Designing a minibinder for LexA

A tyrosine sits on a loop of LexA, the bacterial repressor of the SOS response, beside a strand whose backbone is available for pairing. Our 70-residue starting binder lays its third strand along that strand and rests its helix against the tyrosine. All structures and outcomes here are model predictions, and experiments might show something different.

The target sequence is: MSKDIKLTQKQEEFFNVLADYIRREKIPPTNREILKTMGLKSPRSVAQYLDVLEEGGYIQRGKGARNIKIIKSPYDNSNSGKTIKVPILGYVPCGAPFLAEENIESCVVVSEKIAKPPYKYFMLRTVGDSMNKAGINDGDLVLVRQQMTANSGDIVVALIDDEATIKQLRLHKDYITLEPNSTNADHCPIVLERDFRIQGVVVRSMPEL

The starting binder is: PPPPPPPPHPVEVAVIELGDFPIRLFRNPGGSYSFKAKRPDGSPLTPEEEEEASEAAVEEIRKAREAEEQ

In silico complex, binder last:
């Protein structure tokens, strides 16, 4: 049972890097790999961070060199605030009902500091690398605030050709573009000159745990 | 007779010459449009050049749609 331990900024950064490593490599790191990955000088520093995370209920450690299991989602970084369940959708339907049970793969608990009332939220798993310069990598979850409008510069979810896409919105005088932000130059901006509808604005991205 | 289905991948439908760089316009399988604007040497476009490229792409899209509607 976790204690109500609030992580410092450095402890939170450590946890996020650890969670990202496990997502990317599909296995937990050894303590030596953590030391190298995090640029820490001392194995004692690694042990101290892991102790704090385990005491806080963020991780569980077993025996062996690759002993770390993520328990508490990095999305749940509240210190004592309210949380909500946010559905992960398998696809974004063109019509209603948007949040029908057949569209929901699972749920994730998220702090109300991140998923603020009275807005409604959902998550999508990203596919591909069209937004990797914005820190959204293949397989990440994105937390989306459900809304039909957005500002220029926002990262949005839109239905393009009946498929959900995640792009950066740019507003022009009488049209919009949905722009990739990627190291892969093969991605091209999409032009929308007629009525279009966004499904929401991406407020956070995070690795799946 | 009904039109053929769109191809399963983007198809280049126009090349627009705007100053020193071509703008390649693509039609995606579901009917949306995308474009690519690059200098031949790969150097980046200015923000003004990016705006000009998207404006040229929009004008070409509008022409194509007007022709289809006639």
């Amino acid at each position: 049972m976790s204690k109500d331990i609030k992580l410092t900024q450095k402890q939170e950064e450590f946890f996020n890097v650890l969670a990202d490593y496990i997502r990317r490599e599909k296995i937990p790191p050894t303590n030596r790999e953590i030391l190298k990955t995090m640029g820490l000088k001392s194995p004692r520093s690694v042990a101290q961070y892991l102790d704090v995370l385990e005491e806080g209920g963020y991780i569980q450690r077993g025996k062996g060199a690759r002993n770390i299991k993520i328990i508490k989602s990095p999305y749940d970084n509240s210190n004592s605030g309210k949380t909500i369940k946010v559905p992960i959708l398998g696809y974004v339907p063109c019509g209603a009902p948007f949040l029908a049970e057949e569209n929901i793969e699972s749920c994730v608990v998220v702090s109300e500091k991140i998923a603020k009332p009275p807005y409604k939220y959902f998550m999508l798993r990203t596919v591909g690398d069209s937004m990797n310069k914005a820190g959204i990598n293949d397989g990440d979850l994105v937390l989306v605030r459900q809304q039909m409008t957005a500002n220029s510069g926002d990262i949005v979810v839109a239905l393009i050709d009946d498929e959900a896409t995640i792009k950066q919105l740019r507003l022009h005088k009488d049209y919009i573009t949905l722009e990739p932000n990627s190291t892969n130059a093969d991605h091209c901006p999409i032009v929308l000159e007629r009525d279009f509808r966004i499904q929401g604005v991406v407020v956070r991205s995070m690795p799946e745990l | 007779p009904p039109p053929p289905p769109p191809p399963p991948h983007p198809v280049e439908v126009a090349v627009i010459e705007l100053g020193d760089f071509p703008i390649r316009l693509f039609r995606n399988p579901g009917g949306s449009y995308s474009f690519k604007a690059k200098r031949p040497d790969g150097s980046p476009l200015t923000p003004e050049e990016e705006e000009e490229a998207s404006e040229a792409a929009v004008e070409e899209i509008r022409k194509a749609r007007e022709a289809e509607e006639q």

Each design alters the incumbent, the best binder so far, and is compared with it. Residues numbered up to 70 here are the binder's, and those above 150 are LexA's.

1. What happens with F to W at position 35 and E to D at position 69? F35 pairs its backbone with LexA's P189 and packs against P189 and V191, while E69 forms a salt bridge with R194. The design comes out far behind in the prediction, with no reliable placement on the target. Tryptophan may be too bulky, or aspartate too short to reach.

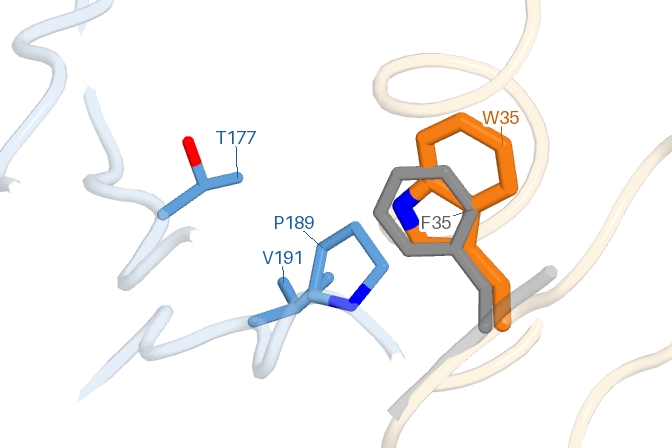
F to W at position 35 near LexA's T177, P189 and V191, with the old side chain gray, the new one orange and target residues blue. In every panel, a dashed line is a polar contact in that particular model; only those that persist from model to model count as bonds in the text.

2. How about E to L at position 51 and V to F at position 58? Both are on the helix, where E51 hydrogen-bonds to LexA's H172 and V58 rests on Y175. Predicted binding is improved, and this becomes the incumbent. F58 spreads across D174, Y175 and V191, whereas L51 only grazes H172 and Y175, and the binder's R62 loses its bonds to D174. The ring's broader coverage plausibly outweighs those losses, though it is not tested alone.

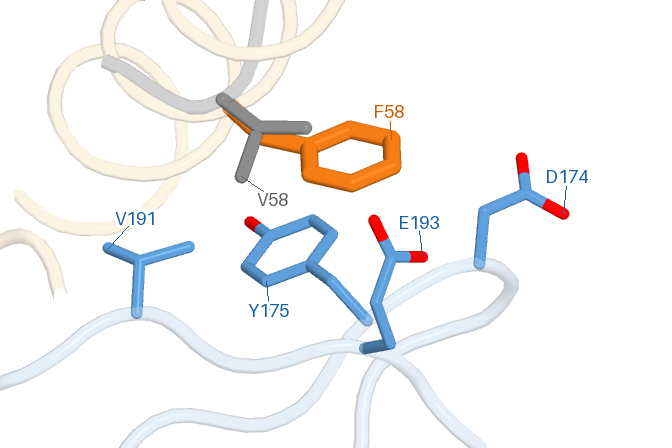
V to F at position 58, with LexA's D174, Y175, V191 and E193.

3. What comes of G to D at position 30, G to Q at position 31 and F to W at position 35? The glycines brush LexA's D161, and F35 lies on P189 and V191. This design is far less likely to bind, by the model, which finds no convincing pose. Tryptophan is again a suspect, but so is placing an acid near D161 or losing the flexible glycines.

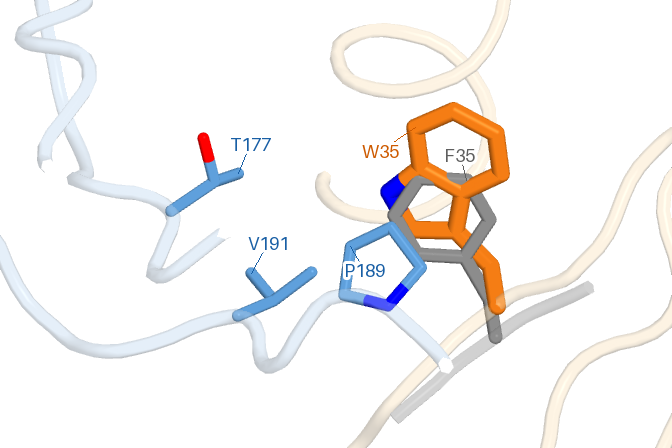
F to W at position 35, beside LexA's T177, P189 and V191.

4. What do S to N at position 34, L to I at position 51 and S to N at position 54 do? S34 sits against LexA's I190, L51 skims H172 and Y175, and S54 both packs on Y175 and hydrogen-bonds to it. The design underperforms badly in silico, and its placement is uncertain. Both serines may occupy spaces too tight for asparagine.

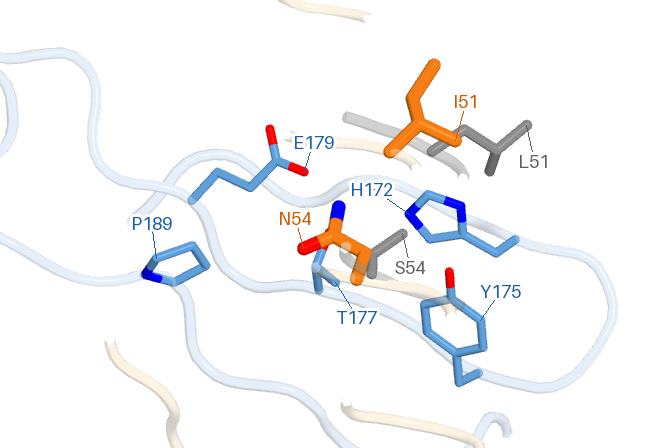
S to N at position 54 and L to I at position 51, with LexA's H172, Y175, T177, E179 and P189.

5. And S to Q at position 32, S to N at position 34 and A to R at position 57? S32 lightly touches LexA's I160, D161, I190 and L192, S34 meets I190, and A57 just reaches V191. Predicted binding is sharply reduced, leaving no dependable pose. Each substitution enlarges a small residue facing the target, so crowding is a reasonable guess.

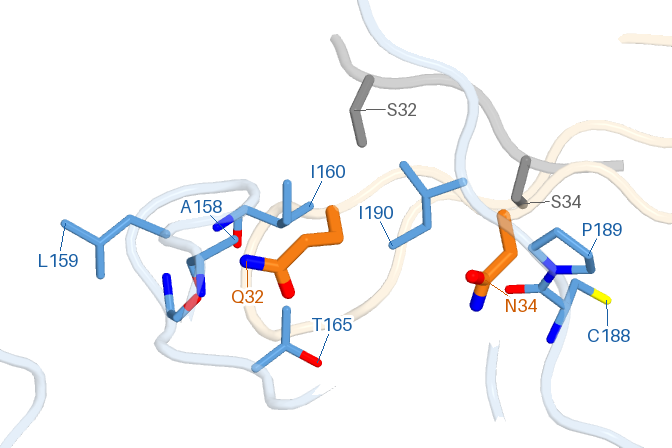
S to Q at position 32 and S to N at position 34, overlaid on the incumbent's pose near LexA's I160, E163, P189 and I190.

6. What follows from P to N at position 29 and G to R at position 30? Both loop residues make only glancing contact with LexA's D161. The pair is predicted to destabilize the complex, so the incumbent stays. R30 packs on D161 and forms a salt bridge with D162, and the binder's N28 gains a hydrogen bond to D161, while N29 makes no lasting contact. These gains do not explain the result; perhaps the turn depends on proline and glycine for its shape.

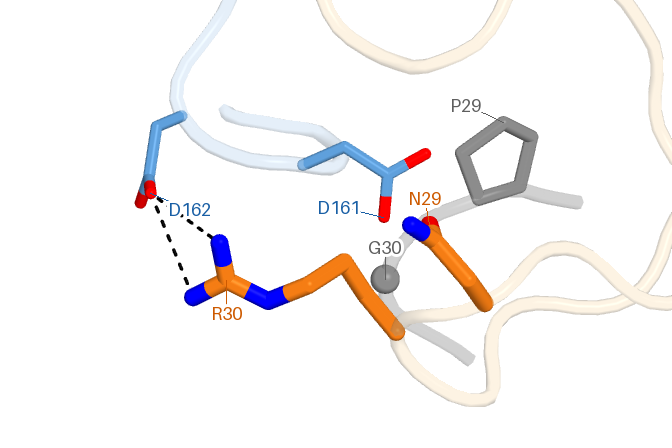
G to R at position 30 and P to N at position 29, with LexA's D161 and D162.

7. How does the binder fare with F to V at position 35 and E to V at position 55? F35 covers LexA's P189 and V191, and E55 lies against Y175, hydrogen-bonding to it through the backbone. It falls far behind in the prediction, without a trustworthy pose. Valine probably covers less surface than the ring at 35, and its branching suits a helix poorly at 55.

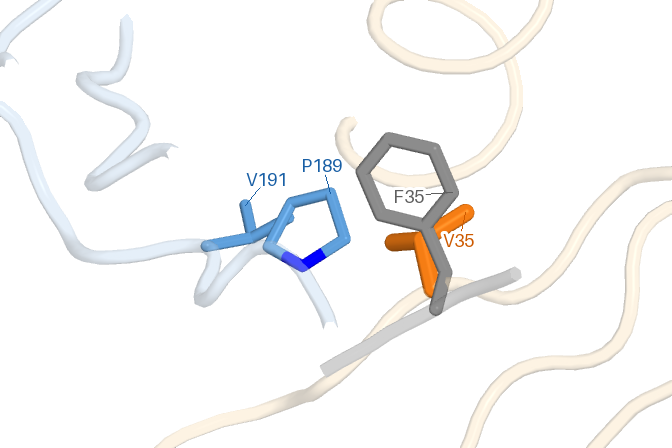
F to V at position 35, next to LexA's P189 and V191.

8. What about N to Q at position 28 and F to R at position 58? N28 brushes LexA's D161 and I190, while F58 packs across D174, Y175 and V191. By the model, the design is much less likely to bind, and no clear pose emerges. Despite the acids nearby, a charged side chain may be a poor match for Y175 and V191.

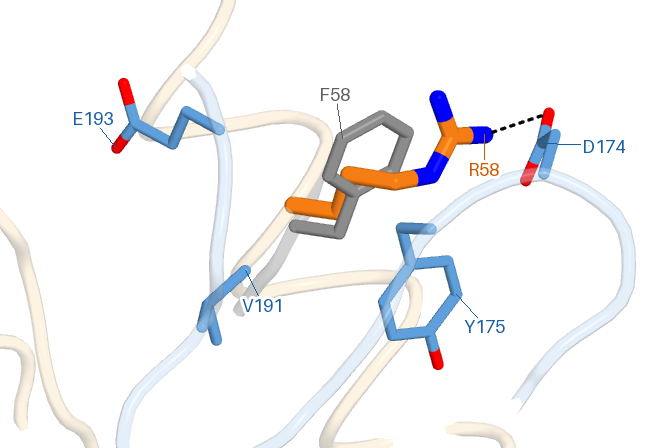
F to R at position 58, among LexA's D174, Y175, V191 and E193.

9. Where do S to A at position 34, E to M at position 55 and F to P at position 58 lead? S34 contacts LexA's I190, and E55 and F58 both lean on Y175. Predicted binding is greatly reduced, and the binder cannot be placed with confidence. Proline is the likeliest cause, since it removes the ring and breaks the helix's hydrogen bonding.

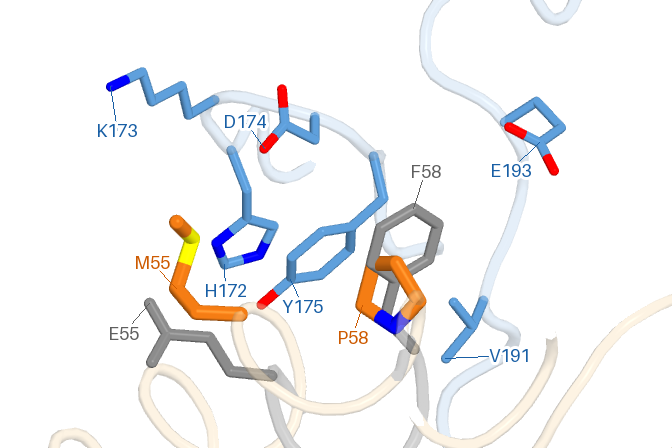
F to P at position 58 and E to M at position 55, overlaid on the incumbent's pose near LexA's H172, D174, Y175 and V191.

10. What results from Y to M at position 33, F to W at position 35 and F to V at position 58? Y33 pairs its backbone with LexA's V191, on which F35 and F58 both pack. The design underperforms by a wide margin in silico and has no settled pose. Valine at 58 allowed a pose in the starting binder, so suspicion falls on the strand substitutions, especially the recurring tryptophan.

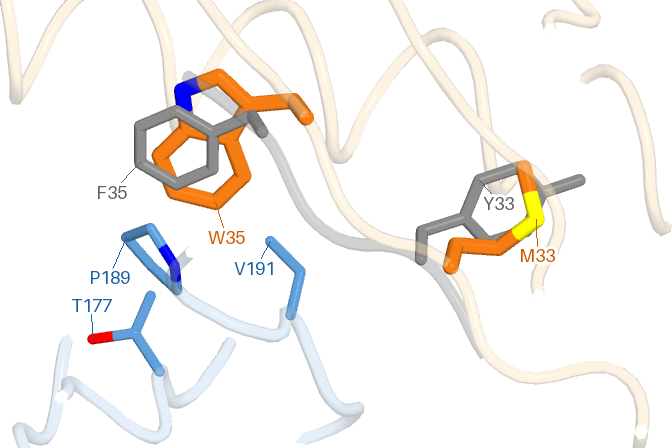
F to W at position 35 and Y to M at position 33, with LexA's T177, P189 and V191.

11. What is the effect of P to N at position 2, F to Y at position 35 and L to E at position 51? P2 has no lasting target contact, F35 sits on LexA's P189 and V191, and L51 grazes H172 and Y175. The design comes out ahead in the prediction and takes over as the incumbent. Y35 keeps the backbone pairing and packing, E51 restores the hydrogen bond to H172, and N2 stays clear. The restored bond may help, as may the hydroxyl on a ring of unchanged shape, but their shares cannot be separated.

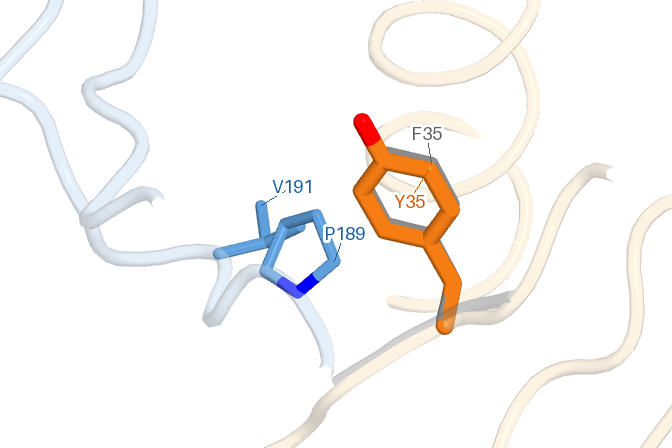
F to Y at position 35, against LexA's P189 and V191.

12. How do Y to F at position 33 and I to M at position 61 play out? Y33 pairs with the backbone of LexA's V191, and I61 packs on the same residue. Together they are predicted to stabilize the complex, giving a new incumbent. F33 retains the pairing, and M61 reaches both V191 and E193. The binder's F58 now also packs on E193, and R62 forms a salt bridge with it. Flexible methionine may let the helix settle closer, although F33 could contribute too.

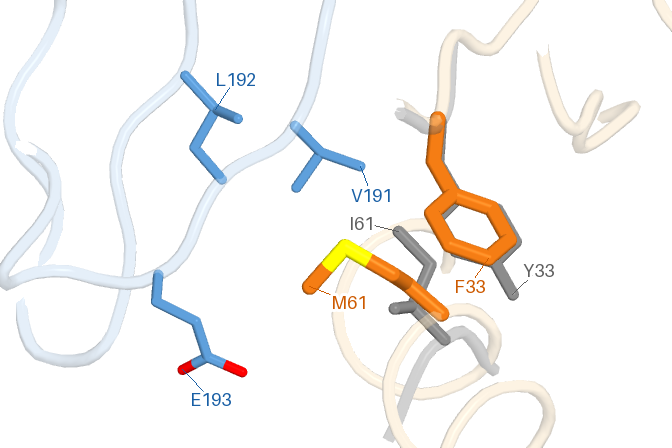
Y to F at position 33 and I to M at position 61, with LexA's V191, L192 and E193.

13. What happens with F to L at position 33, K to R at position 38 and F to M at position 58? F33 pairs with LexA's V191, K38 hydrogen-bonds to the backbone of A185, and F58 spans D174, Y175, V191 and E193. Predicted binding is strongly reduced. L33 keeps the pairing and packs on V191, and R62 regains its bonds to D174. However, R38 merely brushes A185, and M58 packs only on Y175 and E193. The lost hydrogen bond and narrower coverage probably outweigh the gains.

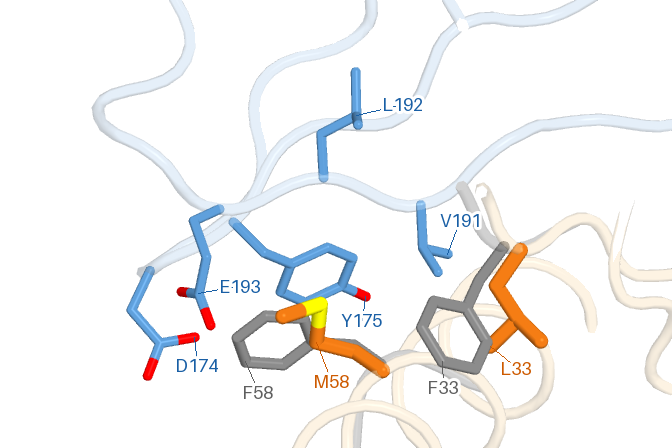
F to M at position 58 and F to L at position 33, with LexA's D174, Y175, V191, L192 and E193.

14. And P to Q at position 1, H to L at position 9 and K to V at position 36? Only K36 has a steady target contact, packing on LexA's C188. The model rates this design far less likely to bind and offers no firm pose. Valine may be too short to replace lysine's long hydrocarbon stem, though the other substitutions could affect the binder's fold.

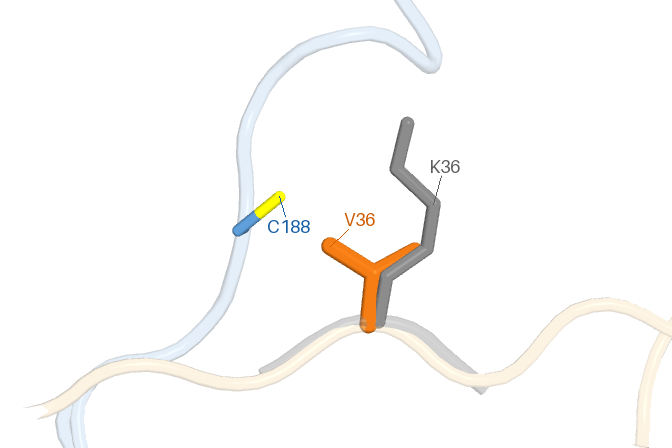
K to V at position 36, overlaid on the incumbent's pose beside LexA's C188.

15. What do G to K at position 30, E to Q at position 51 and F to P at position 58 bring? G30 skims LexA's D161, E51 bonds to H172, and F58 covers the patch around Y175. The design ends up far behind in the prediction, again without a reliable pose. Proline within the helix is the leading suspect, as in design 9.

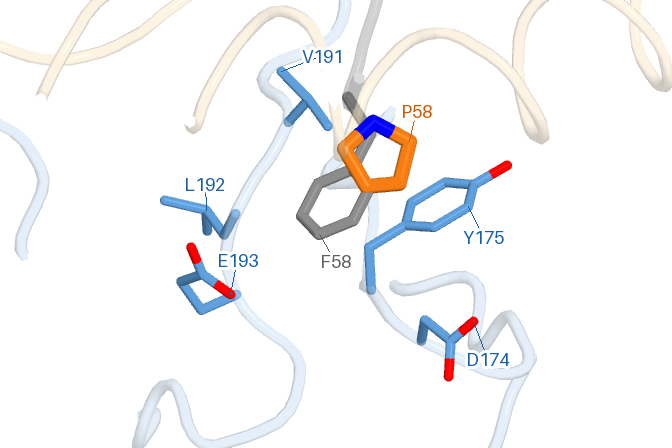
F to P at position 58, overlaid on the incumbent's pose among LexA's D174, Y175, V191, L192 and E193.

Design 12 is the overall best, far ahead of the start in predicted binding and with a confidently modelled interface. It carries N2, F33, Y35, F58 and M61, with position 51 back to E.

Its sequence is: PNPPPPPPHPVEVAVIELGDFPIRLFRNPGGSFSYKAKRPDGSPLTPEEEEEASEAAFEEMRKAREAEEQ

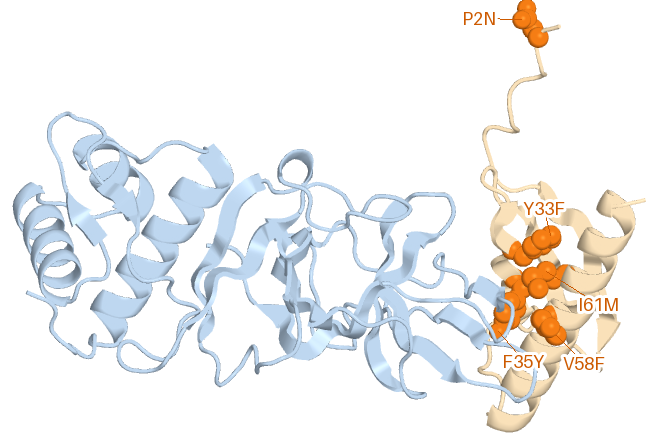
The final complex, with LexA pale blue, the binder pale orange and side chains that differ from the start as orange spheres.

The predictions favor a binder strand that pairs with LexA's P189 and V191, with F at 33 and a single aromatic ring at 35. Along that strand, the best design keeps small serines at 32 and 34 near D161 and I190, and lysines at 36 and 38 for C188 and the A185 backbone. On the helix, the predictions favor F58 across Y175 and V191, with M61 alongside. S54 and E55 hold Y175, E51 bonds to H172, and R62 and R65 meet the charge of E193.

Since substitutions always come in groups, the cautions are inferences. The predictions disfavor designs with W or V at 35, P, R or M at 58, larger residues in place of the interface serines, V at 36, or a replacement for the glycine at 30.